Varying a nanobody against a DUF4258 protein

An exposed leucine sat on a strand in the middle of this site, near a tryptophan and backbone groups free to form hydrogen bonds. It belonged to the target, a DUF4258 domain-containing protein from Betaproteobacteria. All structures and binding outcomes here were computed, not measured.

Target sequence: MSKITGIKPTPRQAMEWVKEVGNGKRRLVFSEPAEVRMKHRHIGRRQVLETLKNGLVSEPLHMDAHGDWRCNLSWFHAGARLTVGVIFRLAEAPEGREGAEDRESGALAVVATVVEG

Starting nanobody: QVQLQESGGGLVQAGGSLRLSCAASGSSISRLTVGWYRQAPGKEREFVAAIYTSGITNYRDSVKGRFTISRDNAKNTVYLQMNSLKPEDTAVYYCAALLPGKSNPEMYWGQGTQVTVSS

Numbering is sequential along each chain. At the start, binder T33, Y37, L98 and M107 surrounded that leucine, target L56. The binder's CDR2 loop met a helix, while CDR3 ran past target S58 and R81. Each design was built from and compared with the template, meaning the best design so far.

The first design combined V34W in CDR1 with P100T in CDR3, and the predicted outcome was a loss of binding. V34 had only grazed target L56, while P100 had rested against target S58. The variant could not be placed reliably, perhaps because of the added bulk or the loss of a rigid proline.

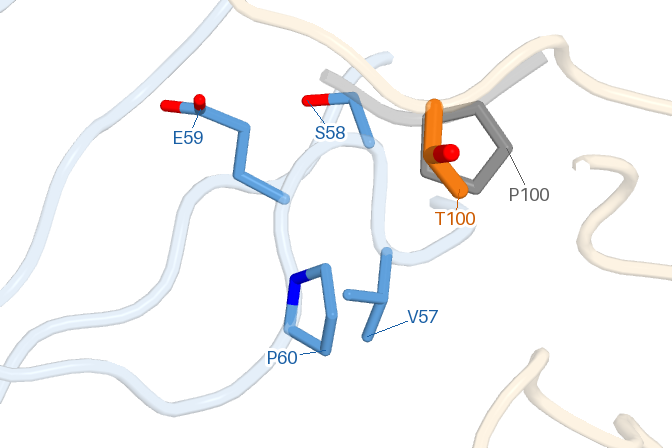
P100T near target V57, S58, E59 and P60, with the old side chain gray, the new one orange and target residues blue. Each close-up shows one of several predicted models, with close polar atoms joined by dashes; the discussion ignores those that don't recur across predictions.

For E106W in CDR3, predicted binding was far weaker than the template's. E106 had made only marginal contact with target R81, and the variant had no dependable pose. Glutamate may have offered a useful opposite charge, or the large ring may have disturbed the loop.

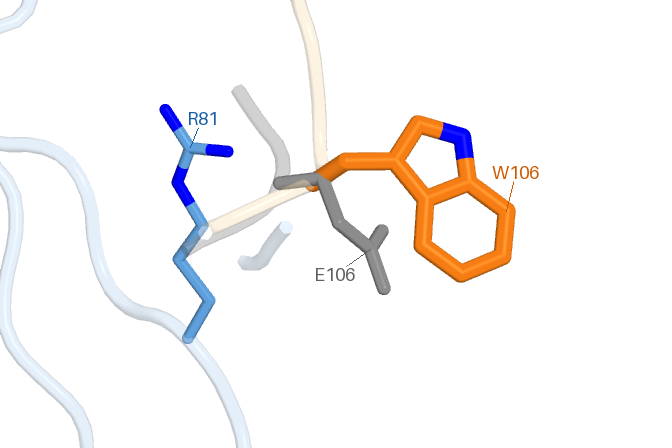
E106W beside target R81.

After L98V in CDR3, the binder was expected to hold on about as tightly as the template, which was retained. Valine touched target L56 and S58 as leucine had, although binder N104 lost a hydrogen bond to target R81. A smaller aliphatic side chain apparently sufficed.

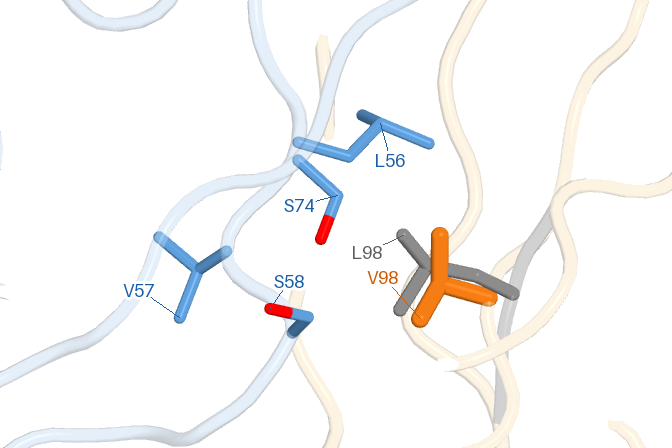
L98V with target L56, V57, S58 and S74.

With A96I, L98Y and P100H introduced into CDR3, predicted affinity fell sharply. The original residues had lain along target L56 and S58, with A96 scarcely in contact. No convincing complex emerged, perhaps because larger side chains crowded the strand.

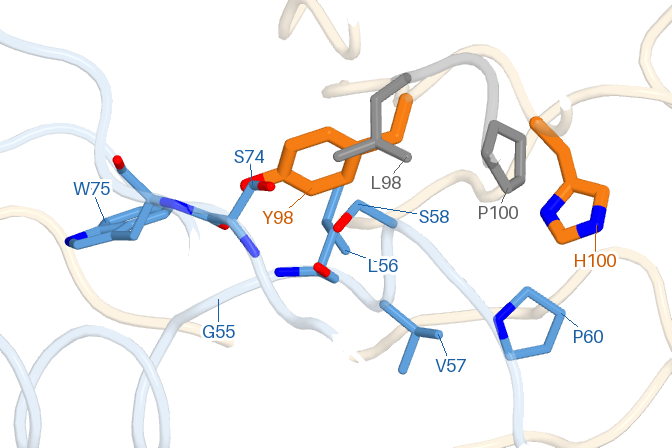
L98Y and P100H laid onto the earlier pose, near target L56, S58 and W75.

Combining A50V and Y52F in CDR2 with P105Q in CDR3 brought a large predicted loss. A50 had brushed target L56, Y52 had leaned on target M15 and V57, and P105 had touched target S58 while its backbone hydrogen-bonded to target R81. The new pose was uncertain, and no single mutation could be blamed.

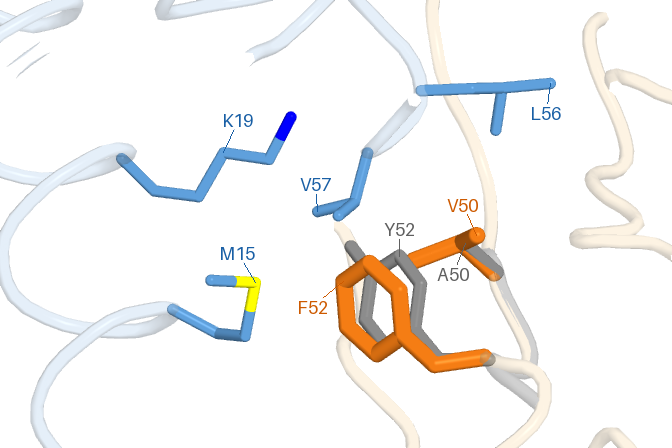
Y52F and A50V overlaid on the earlier pose, with target M15, K19, L56 and V57.

The M107L variant, altered in CDR3, had far weaker computed binding than the template. M107 had spread across target L56, S74, W75 and F76, whereas leucine left no trustworthy pose. Both are hydrophobic, so shape probably mattered: flexible, unbranched methionine can fit where leucine cannot.

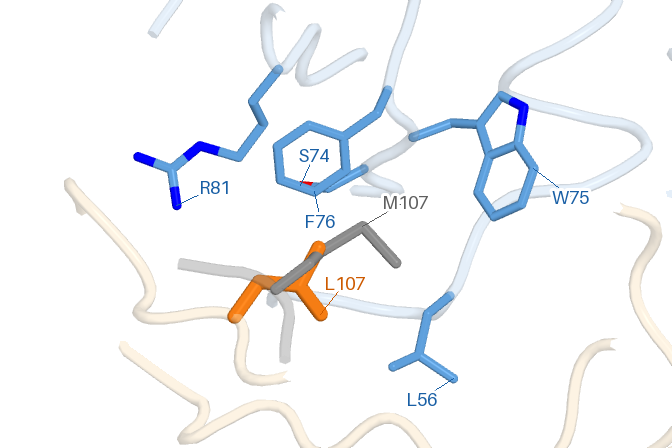
M107L among target L56, S74, W75, F76 and R81.

After Y52M and I56V in CDR2 and G101S in CDR3, the binder was predicted to hold on more tightly, and this design became the template. M52 kept the contacts with target M15 and V57, V56 touched target R12 as well as P11, and S101 preserved the backbone-to-backbone hydrogen bond with target S58. Binder K102 gained packing against target E59, and binder P105 against target R81. CDR3 may have settled more closely, but the credit belonged to the mutations as a set.

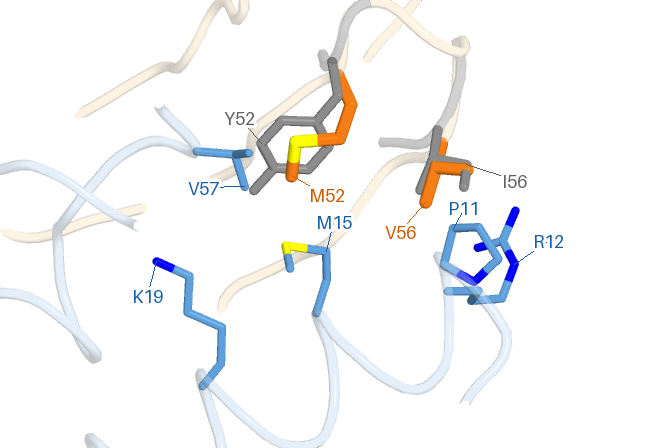
Y52M and I56V with target P11, R12, M15, K19 and V57.

With L98Y alone, modelled affinity dropped steeply. Leucine had fitted against target L56 and S58, but tyrosine gave no reliable placement. Since valine had been tolerated, the ring was plausibly too large.

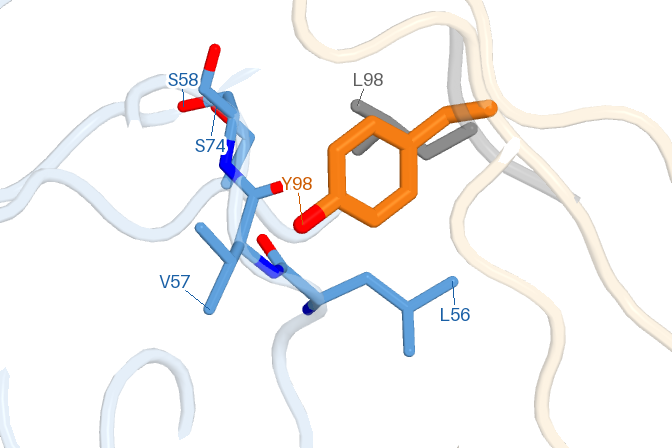
L98Y laid onto the earlier pose, beside target L56, V57, S58 and S74.

The predicted result of T33W in CDR1 with P105E was a heavy loss. T33 had touched target L56 and V57 and hydrogen-bonded to the latter's backbone, while P105 had lain against target S58 and R81. The complex became uncertain, and any attraction between glutamate and that arginine was apparently outweighed.

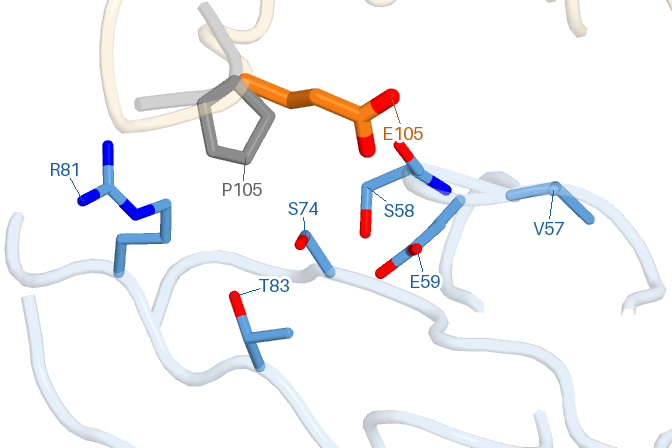
P105E overlaid on the earlier pose, near target S58, E59, R81 and T83.

For N104E, P105D and M107L in CDR3, computed binding was far below the template's. This design replaced N104, a hydrogen-bond partner of target R81, and found no clear pose. M107L had been damaging alone, so the result said little about the acids.

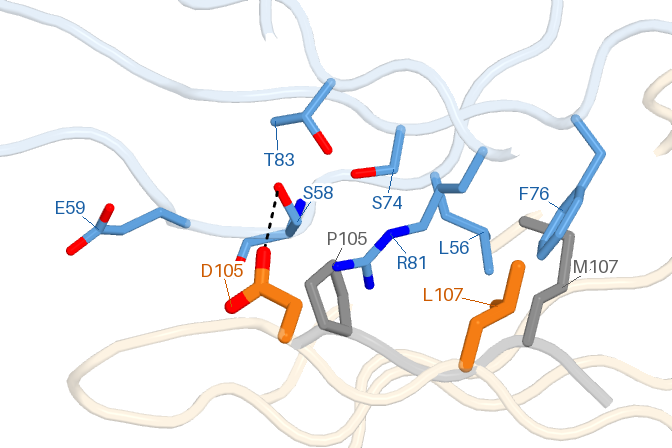
P105D and M107L with target L56, S58, F76 and R81.

After V56L, K102D and P105D, the binder was expected to grip much more loosely. V56 had contacted target P11 and R12, and K102 had met target E59. The variant could not be positioned with confidence, possibly because that glutamate repelled the new aspartates.

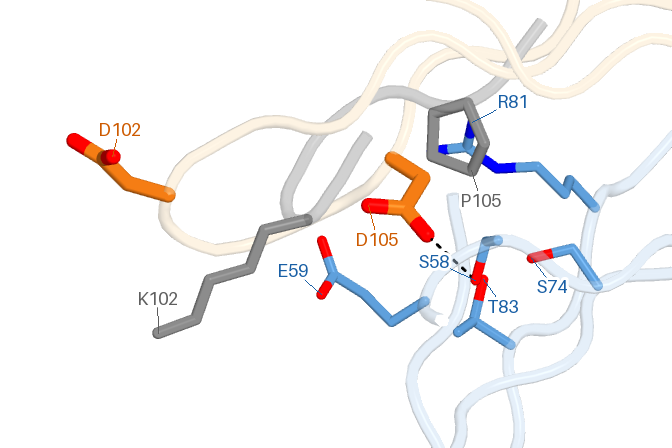
P105D and K102D near target S58, E59 and R81.

With L98N and S101A, predicted affinity fell a long way, and no credible pose remained. Alanine could in principle keep the backbone bond to target S58. Suspicion therefore fell on polar asparagine beside hydrophobic target L56, though that mutation was not isolated.

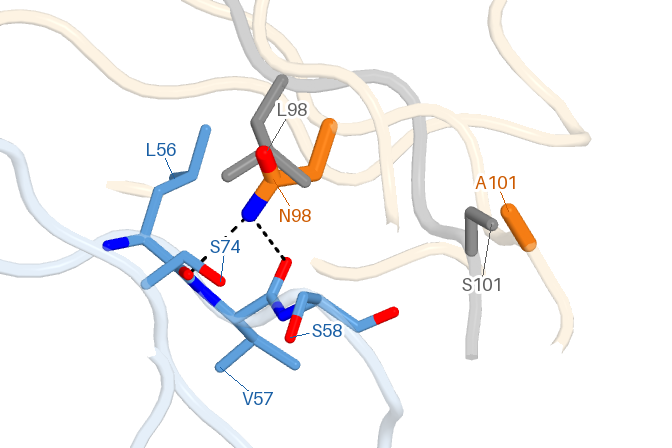
L98N and S101A with target L56, V57, S58 and S74.

The outcome of L98F was a large predicted loss. Leucine's fit against target L56 and S58 gave way to an uncertain complex. Phenylalanine lacks tyrosine's hydroxyl, so the ring itself was the likely problem.

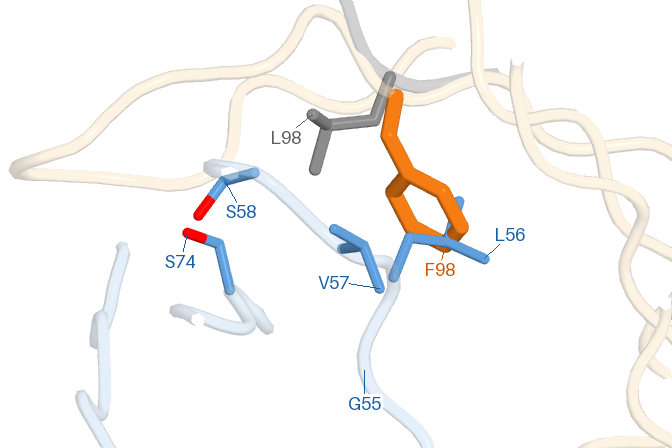
L98F laid onto the earlier pose, near target G55, L56, S58 and S74.

For T33N with M52Y, predicted binding was stronger, and both mutations entered the template. N33 kept the hydrogen bond to the backbone of target V57 but gave up threonine's packing, while the restored Y52 reached target L56 as well as M15 and V57. Binder Y37 lost contact with target L56, and binder P100 with target S58. These contacts did not readily explain the gain.

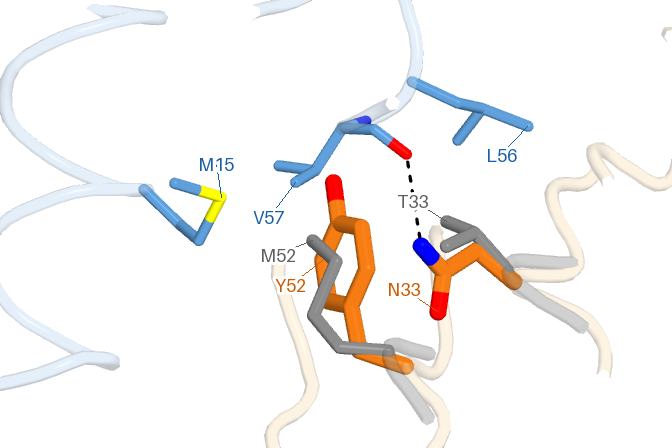
M52Y and T33N with target M15, L56 and V57.

After G35L in CDR1 and Y52G, the binder was expected to hold on far more loosely. G35 had skimmed target L56, and Y52 had covered target M15, L56 and V57. No dependable pose was found, suggesting crowding at one position, a gap at the other, or both.

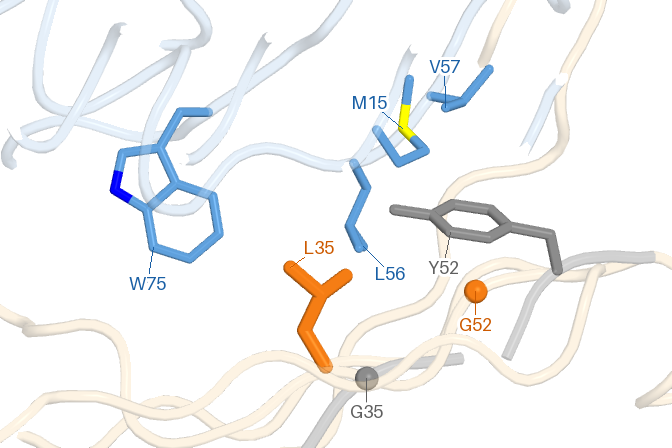
Y52G and G35L with target M15, L56, V57 and W75.

With L32Y in CDR1, computed affinity rose, and the design became the template. Neither side chain touched the target consistently. Binder S103 gained a backbone hydrogen bond to target R81, while binder Y52 lost contact with target L56, so the effect was probably indirect.

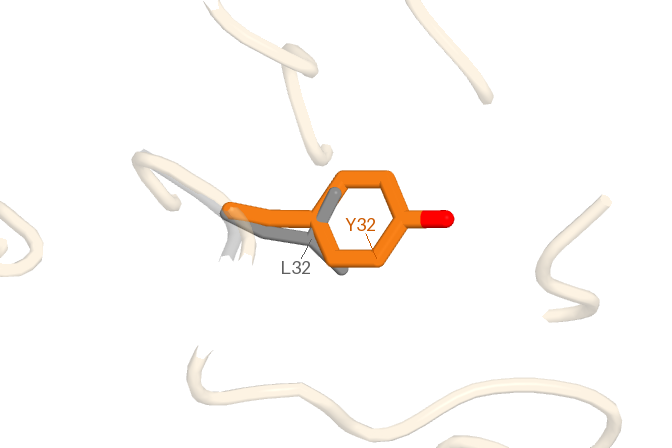
L32Y, with no target residue close enough to draw.

The reversal N33T produced a large predicted loss and was not kept. Threonine retained the hydrogen bond to target V57, and both it and binder Y37 regained packing against target L56. The contacts did not explain the result, but this lone mutation showed that asparagine was favored in this template.

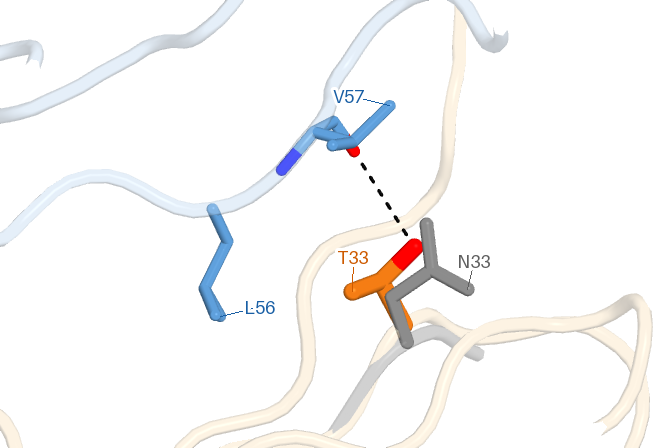
N33T beside target L56 and V57.

The best design carried L32Y, T33N, I56V and G101S. It had a confidently modelled interface and was predicted to bind far better than the start.

Final nanobody: QVQLQESGGGLVQAGGSLRLSCAASGSSISRYNVGWYRQAPGKEREFVAAIYTSGVTNYRDSVKGRFTISRDNAKNTVYLQMNSLKPEDTAVYYCAALLPSKSNPEMYWGQGTQVTVSS

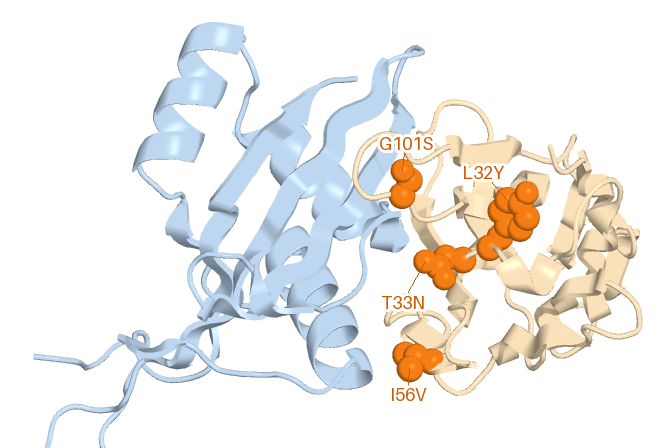
The final complex, with the target pale blue, the binder pale orange and side chains that differ from the start as orange spheres.

The predictions favored a binder that covered target L56 with closely fitting hydrophobic side chains: leucine or valine at binder position 98, and methionine over leucine at 107. Binder framework aromatics Y37, F47 and W109 lay over target N54 and W75, binder Y52 and V56 met the helix, and binder D61 formed a salt bridge with target K25. Hydrogen bonds ran from binder N33 and S101 to the target's strand backbone, and from binder positions 103 to 105 to target R81, while tyrosine at binder position 32 helped without steady contact. The predictions disfavored aromatic rings at binder position 98 and tryptophan at 106. Every design that replaced binder P105 or added acids to CDR3 also fared badly, although those changes were never tested alone.